A phenylalanine, its aromatic ring offering a broad nonpolar face, marks one end of a helical site on the target, a DUF2383 domain-containing protein from Bacteroidota. An 82-residue minibinder lays two helices against this site. All structures and outcomes described here come from model predictions, and none from experiment.

Target sequence: MQHENQIEVLNDLIRINNDRIEGYKKAAEQLKDERSRLIPLFDQLQTESQTNTTHLKNEVLRLGGDPDQGTTTGGKIYRAWMDVKATFGGDNPESVLMSCEGGEDAAKRAYSSALESGDLGDSLPLVTEQRNAQLQSHDQVKMLRDQYKNS

Starting binder: GDDDDDDDDDDDETDEEKIARLRSLIARLRKNMVKVRKLAREVIAEGEGGEPLRQLAAIGQFMRETIARYEKRIRELEAASQ

In silico complex, binder last:
């Protein structure tokens, strides 16, 4: 089947971006303080991730594949741990941002794996652009987490 | 909802207030356990096993142990209230 490996790599990235969307929704739900500062960021990063999935889905369709609609099992388990942490006071800005950073670490690894796969073909420019934006988003989350850590 | 009386602690809490807080935490943990059990059933139904199920079992066990500790603490507070 043509493009099978390329479609698989793109669908992996769709699932990772869906994990990002669900992760930021949960972060916004759990956050107790600093909401006026941080909710706009979480909304922005959800929108970035939604845009990423739209572009990746179009690539999968162009290649004759079936775009994935789900999240990863690892991401679902990660969000279950977020729920547990929130029960024990893990709803402060540092803890919530640390959870977001962990999600961004997973996305960073997924983009690196996709770019190293050799399977992206003519999708390489799109995925490179998304990786570069994701790295900026990761650094922004980390920087904010560090600001609350020093308080 | 904006109860700024977010007491972190035992400093100002009566024993009755501590018990109510612990019961609230237990209720939240039991709600989370329902979600974890549902996710475990989905993982099984999809043919995914091994490591994901082991991780979900660890989350469930942590919550059960925590509930047991909180229930013991409630019993201790009730006994001390004489």
């Amino acid at each position: 089947m043509q493009h099978e490996n390329q479609i698989e790599v793109l669908n992996d990235l769709i699932r990772i971006n869906n994990d990002r969307i669900e992760g930021y929704k949960k972060a916004a739900e759990q956050l107790k303080d600093e909401r006026s500062r941080l909710i706009p960021l979480f909304d922005q990063l959800q929108t970035e991730s939604q845009t990423n999935t739209t572009h990746l889905k179009n690539e999968v369709l162009r290649l004759g594949g079936d775009p994935d609609q789900g999240t990863t099992t690892g991401g679902k388990i990660y969000r279950a741990w977020m729920d547990v942490k929130a029960t024990f006071g893990g709803d402060n800005p540092e803890s919530v941002l640390m959870s977001c950073e962990g999600g961004e670490d997973a996305a960073k690894r997924a983009y690196s794996s996709a770019l190293e796969s050799g399977d992206l073909g003519d999708s390489l420019p799109l995925v490179t652009e998304q990786r570069n934006a994701q790295l900026q988003s990761h650094d922004q989350v980390k920087m904010l987490r560090d600001q609350y850590k020093n308080s | 909802g904006d109860d700024d009386d977010d007491d972190d602690d035992d400093d100002d809490e009566t024993d009755e207030e501590k018990i109510a807080r612990l019961r609230s935490l237990i209720a939240r943990l039991r709600k989370n356990m329902v979600k974890v059990r549902k996710l475990a059933r989905e993982v099984i139904a999809e043919g995914e096993g091994g490591e994901p199920l082991r991780q979900l079992a660890a989350i469930g066990q942590f919550m059960r142990e925590t509930i047991a500790r909180y229930e013991k603490r409630i019993r201790e507070l009730e006994a001390a209230s004489q």

That phenylalanine, target Phe88, meets binder Leu29, Phe62, Thr66 and Tyr70. From there the site runs back along the target through Thr87, Val84, Asp83 and Trp81 to Ile77, Lys76 and Thr73. Every change below is in the binder, and each variant is built on and compared with the running best, initially the starting design.

What does p.Leu39Tyr, in helix 1, do?

Prediction: It makes a poorer predicted binder. Leucine rests against target Lys76 and Ile77, whereas tyrosine keeps Lys76 but trades Ile77 for Arg79 and Ala80. Binder Asn32 and Glu42 gain contacts, but binder Glu48 loses its hydrogen bond to target Thr73. The larger ring may shift how the binder sits.

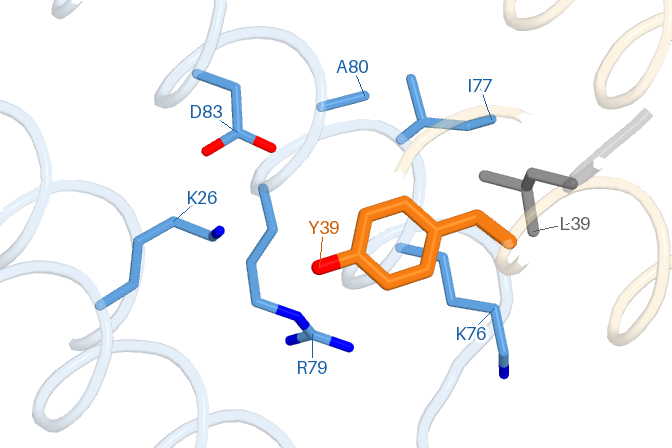
The change p.Leu39Tyr is shown with the old side chain in gray, the new in orange, and target residues including Lys76, Ile77, Arg79 and Ala80 in blue. In every panel, a dashed line is a polar contact in that particular model; only those that persist from model to model count as bonds in the text.

How does p.Ile59Val, in helix 2, fare?

Prediction: This variant is a poorer predicted binder. Both side chains touch target Trp81, which binder Phe62 now also reaches. Valine is one carbon smaller and may cover the indole ring less well.

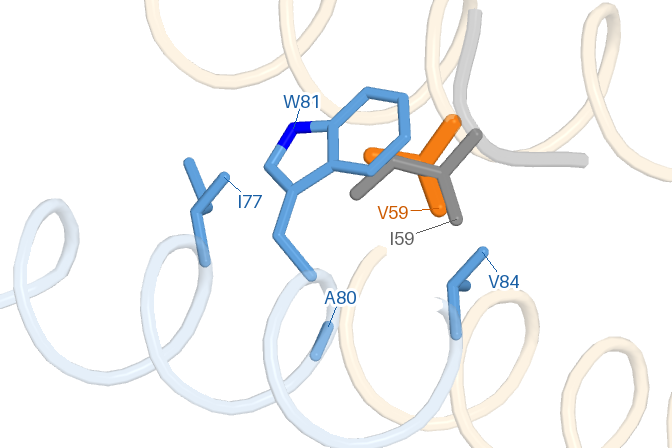
The change p.Ile59Val appears with target Ile77, Ala80, Trp81 and Val84.

What follows from p.Asn32Ile, in helix 1?

Prediction: The result is a better predicted binder and becomes the running best. Asparagine's hydrogen bond to target Thr87 gives way to isoleucine packing against target Asp83 and Val84. A well-fitted nonpolar contact seems worth more here than the polar one.

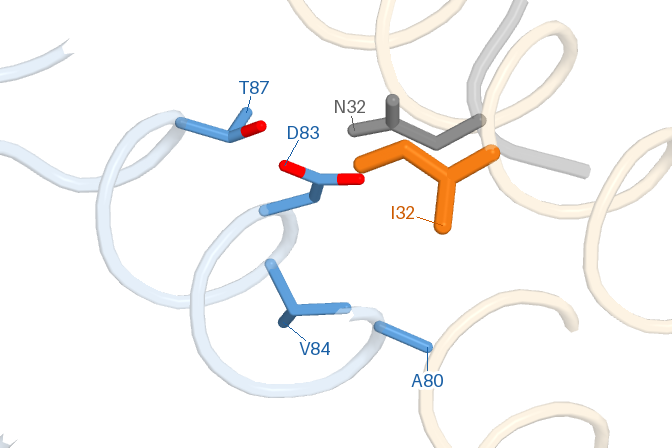
Target Asp83, Val84 and Thr87 are drawn around p.Asn32Ile.

What happens with p.Leu39Pro, in helix 1?

Prediction: It is a far poorer predicted binder. Proline retains target Lys76 but not Ile77. Binder Pro52 and Gln55 also leave target Thr73 and Ile77, although binder Glu42 gains a hydrogen bond to Thr73. Proline lacks the backbone amide hydrogen that helices rely on, so it probably distorts this end of the interface.

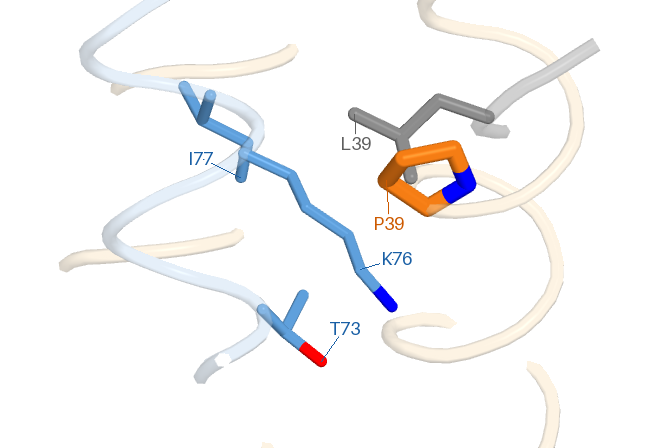
The change p.Leu39Pro appears with target Thr73, Lys76 and Ile77.

How does p.Leu25Lys + p.Ile59Arg, with one change in each helix, compare?

Prediction: The pair gives a far poorer predicted binder. Leu25 and Ile59 lie against target Thr87 and Trp81, respectively, but the variant cannot be placed reliably, so its contacts are unknown. Burying charges at these packing positions may be costly, though neither change is tested alone.

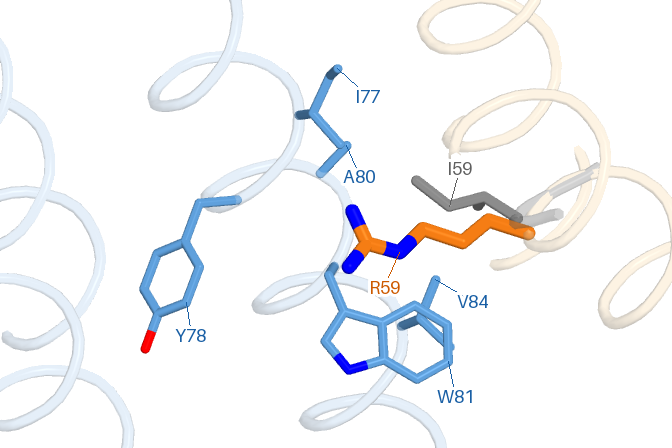
The change p.Ile59Arg is shown with target Ile77, Trp81 and Val84.

What comes of p.Leu25Ile + p.Leu39Ile, both in helix 1?

Prediction: This is a better predicted binder, and both changes join Ile32 in the running best. Ile25 keeps target Thr87 and adds Phe88. Ile39 keeps target Lys76 while releasing Ile77, and binder Glu42 forms a salt bridge with Lys76. The added ring contact and charge pairing could each help, but the credit cannot be divided between the changes.

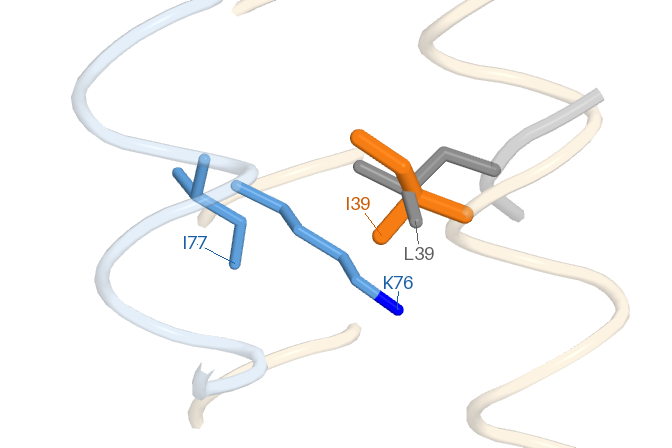
Target Lys76 and Ile77 are drawn beside p.Leu39Ile.

What is the effect of p.Val36Arg + p.Glu42Arg, in helix 1?

Prediction: Together they make a poorer predicted binder. Val36 only grazes target Ala80, and Arg36 finds no lasting partner. Arg42 still touches target Lys76 but replaces the salt bridge with neighboring positive charges. Repulsion is a plausible cause, though Arg36 may contribute.

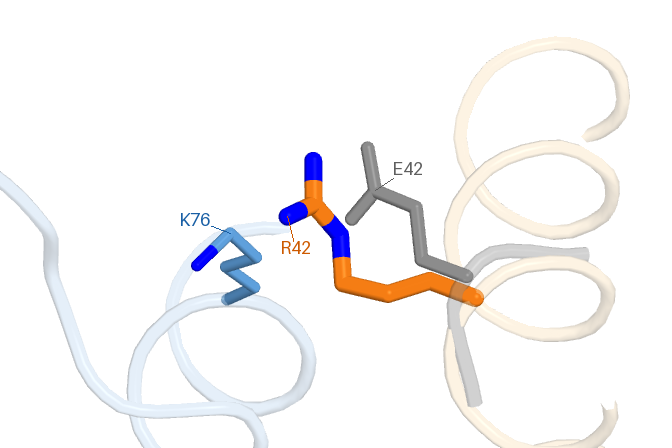
The change p.Glu42Arg appears with target Lys76.

How does p.Leu56Arg + p.Ile59Leu, in helix 2, turn out?

Prediction: The variant is a far poorer predicted binder. Arg56 stays against target Ile77, and Leu59 adds target Ala80 and Val84 to the Trp81 contact. Binder Ile39 and Val43 take over contacts with target Ile77 and Thr73 from binder Gln55 and Pro52. This suggests that the binder shifts, perhaps to accommodate a charge beside nonpolar Ile77, but either change could be responsible.

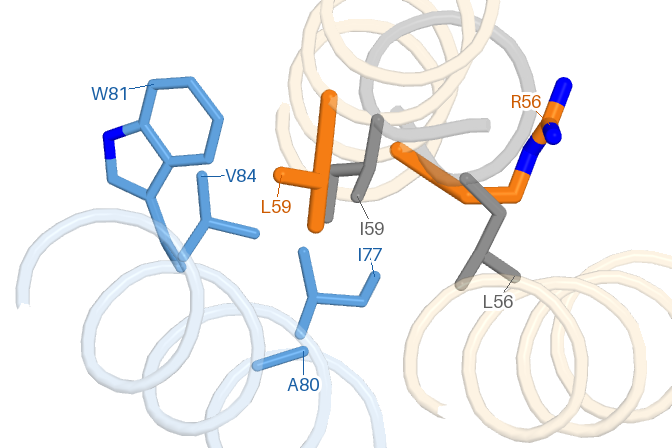
The changes p.Leu56Arg + p.Ile59Leu are shown with target Ile77, Ala80, Trp81 and Val84.

What about p.Ile25Met + p.Ile39Val, in helix 1?

Prediction: A poorer predicted binder results. Met25 still meets target Thr87 and Phe88, and Val39 still meets target Lys76, so the contacts do not explain the decline.

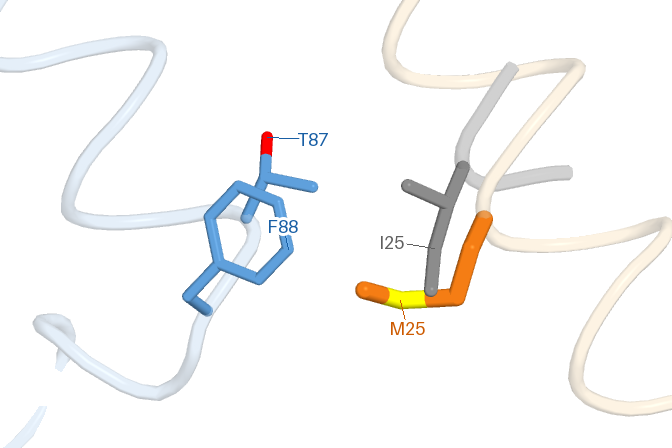
Target Thr87 and Phe88 are drawn beside p.Ile25Met.

What does p.Thr66Leu, in helix 2, do?

Prediction: It yields a poorer predicted binder. Leucine touches target Phe88 as threonine does, but binder Phe62 loses its contact with that ring. The bulkier side chain may crowd out its neighbor.

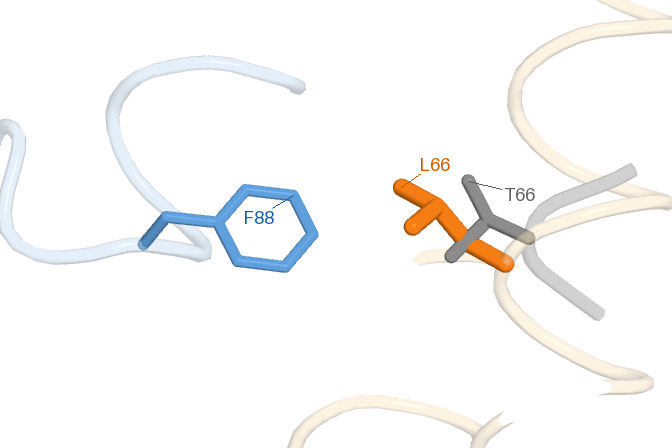
The change p.Thr66Leu appears with target Phe88.

How does p.Lys35Asp, in helix 1, fare?

Prediction: It is a comparable predicted binder, and the running best keeps Lys35. Lysine forms a salt bridge with target Asp83 but sits near positive target Lys26. Aspartate escapes that repulsion, yet loses the bridge and faces the like charge of Asp83. These contacts do not fully explain the tie, though surrounding water may soften the charge effects.

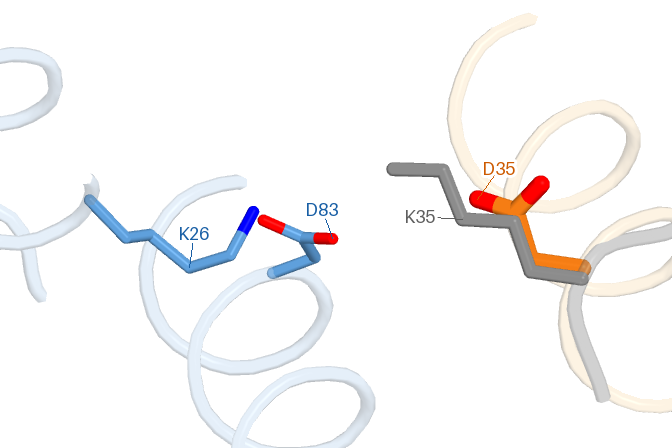
Target Lys26 and Asp83 are drawn with p.Lys35Asp.

What follows from p.Ile32Leu, in helix 1?

Prediction: Leucine makes a poorer predicted binder. Both isomers contact target Asp83 and Val84, so the partners alone offer no explanation. Isoleucine branches closer to the backbone and may fill the space more snugly.

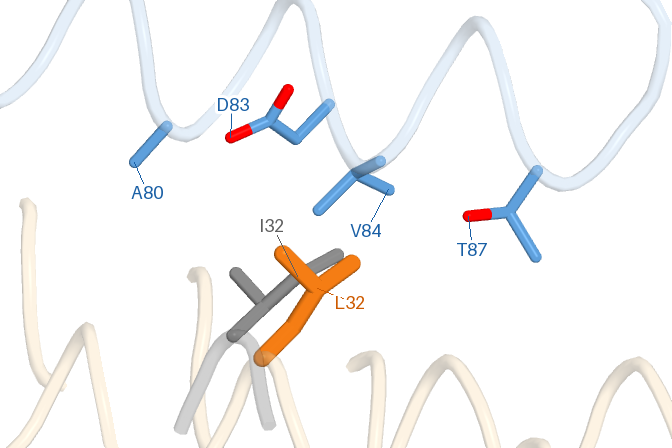
The change p.Ile32Leu is shown with target Asp83, Val84 and Thr87.

What happens with p.Ile32Val, at the same position?

Prediction: This variant is a poorer predicted binder. Valine keeps target Asp83 but loses Val84. It shares isoleucine's branching, which suggests that reach matters as well as shape.

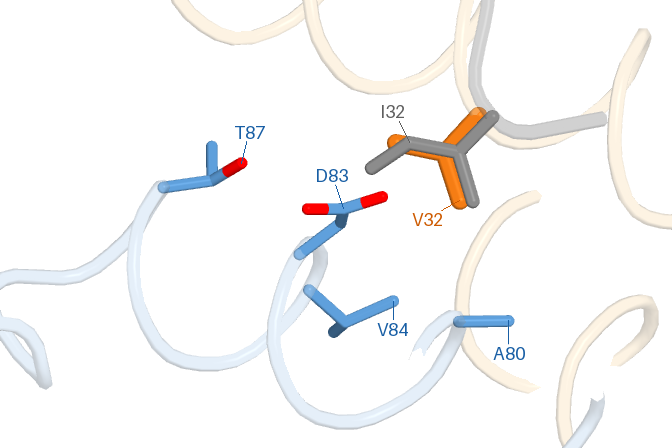
The change p.Ile32Val appears with target Asp83, Val84 and Thr87.

How does p.Ile39Phe, in helix 1, compare?

Prediction: It is a poorer predicted binder. Either residue lies against target Lys76, leaving no clear cause in the contacts. Taken with tyrosine, the result suggests that an aromatic ring is too bulky here.

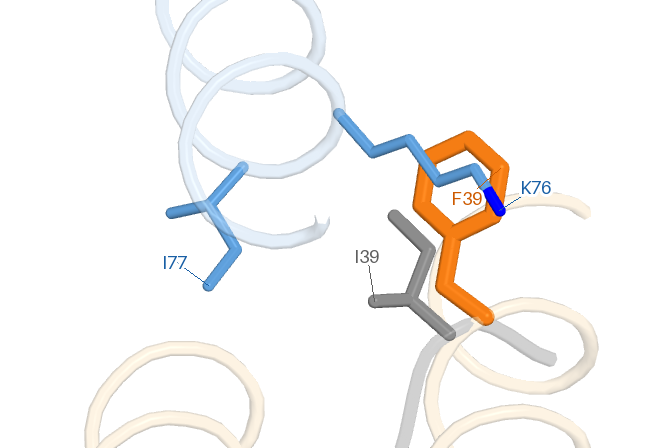
Target Lys76 and Ile77 are drawn beside p.Ile39Phe.

What comes of p.Ile32Lys, in helix 1?

Prediction: Lysine gives a far poorer predicted binder. It touches target Asp83 but not Val84, and binder Lys35 loses its salt bridge to Asp83. Since p.Lys35Asp gives up that bridge at no evident cost, the likelier problem is a charge where nonpolar packing is favored.

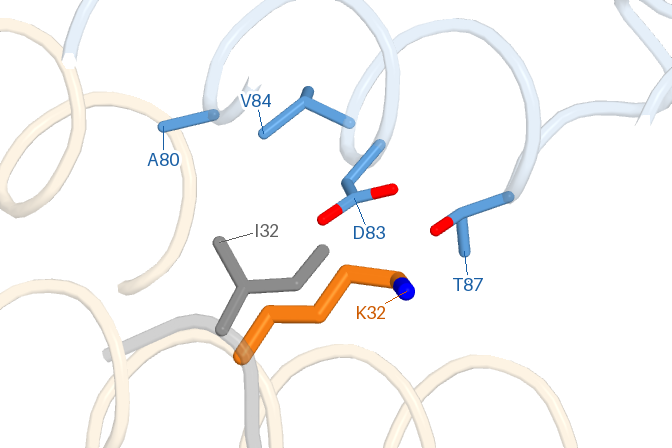
The change p.Ile32Lys is shown with target Ala80, Asp83 and Val84.

What is the effect of p.Glu48Arg + p.Leu56Arg, in the connecting loop and helix 2?

Prediction: The pair makes a poorer predicted binder. Glu48 hydrogen bonds to target Thr73, whereas Arg48 has no stable partner, and Arg56 only brushes target Ile77, where leucine packs. Binder Pro52 also leaves Thr73, while binder Ile39, Val43 and Ile59 gain contacts. Those gains apparently fail to offset the losses, and each arginine's share is unknown.

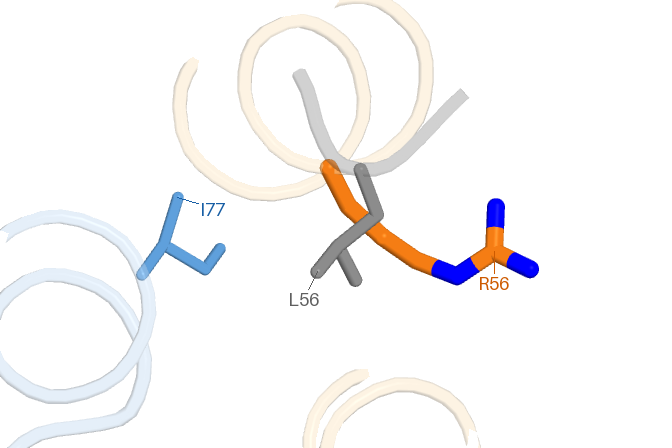
The change p.Leu56Arg appears with target Ile77.

How does p.Ile32Pro, in helix 1, turn out?

Prediction: The outcome is a poorer predicted binder. Like valine, proline holds on to target Asp83 and loses Val84. Its short reach is a likely cause, and it may also strain the helix.

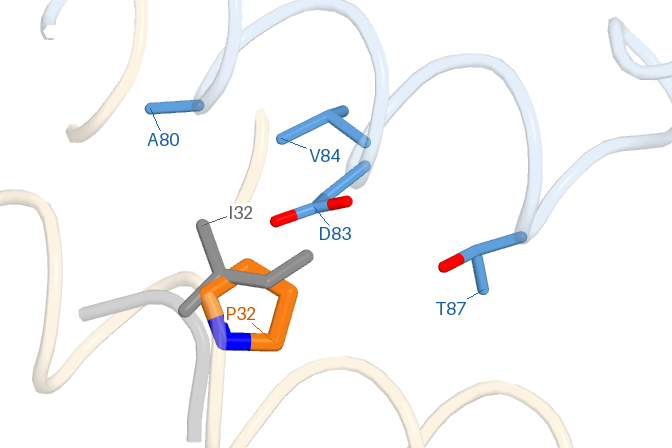
Target Asp83, Val84 and Thr87 are drawn around p.Ile32Pro.

What about p.Ile25Phe + p.Leu56Gln, with one change in each helix?

Prediction: This is a far poorer predicted binder. In the running best, Ile25 meets target Thr87 and Phe88, and Leu56 meets target Ile77, but the variant has no dependable modelled arrangement. Extra bulk at one end, extra polarity at the other, or both may be responsible.

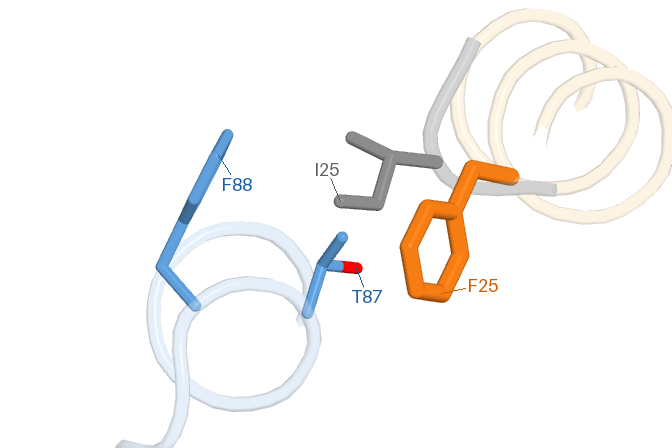
The change p.Ile25Phe is shown with target Thr87 and Phe88.

What does p.Ile25Trp, in helix 1, do?

Prediction: Tryptophan makes a poorer predicted binder. It stays against target Thr87 and adds a hydrogen bond to that residue's backbone, but loses target Phe88. The new bond seemingly does not repay the lost nonpolar contact.

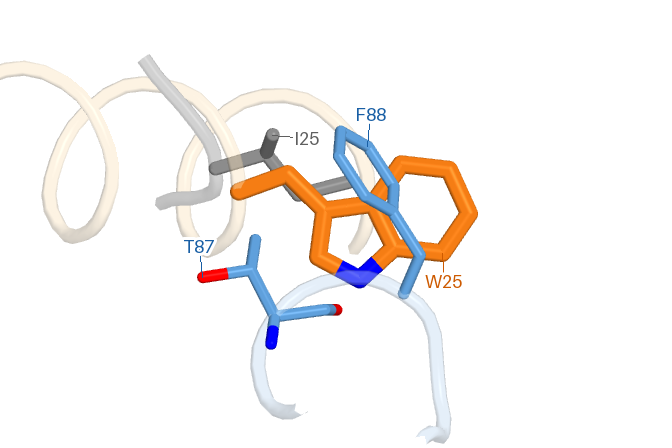
Target Thr87 and Phe88 are drawn beside p.Ile25Trp.

The best design overall carries p.Leu25Ile + p.Asn32Ile + p.Leu39Ile. It is a far better predicted binder than the start, and its interface is modelled with confidence.

Final binder: GDDDDDDDDDDDETDEEKIARLRSIIARLRKIMVKVRKIAREVIAEGEGGEPLRQLAAIGQFMRETIARYEKRIRELEAASQ

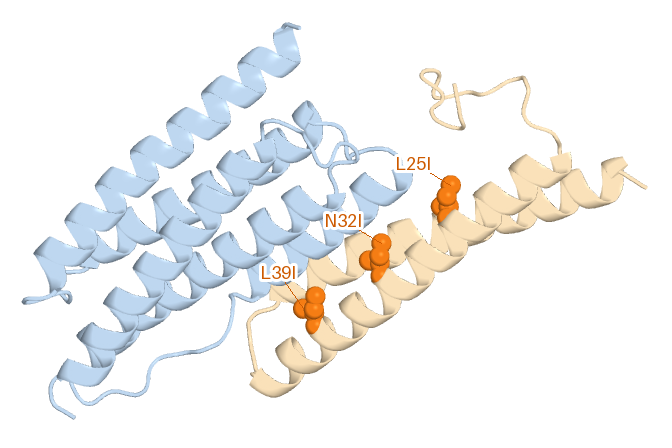
The whole final complex shows the target in pale blue and the binder in pale orange, with side chains that differ from the start as orange spheres.

Against this target, the predictions favor medium-sized nonpolar side chains along binder helix 1: Ile25 against target Thr87 and Phe88, Ile32 against Asp83 and Val84, and Ile39 against Lys76. The evidence is clearest for Ile32, since the other two arrive together. In helix 2, they favor keeping Leu56 on target Ile77, Ile59 on Trp81, and compact Thr66 beside binder Phe62 at target Phe88.

The favored design also pairs binder Glu42 with target Lys76 and binder Glu48 with target Thr73, although neither is tested alone, while binder position 35 tolerates either charge. The predictions discourage aromatic rings at binder positions 25 and 39, proline at 32 and 39, lysine at 32 and, judging from paired changes, charged or polar replacements at 25, 56 and 59.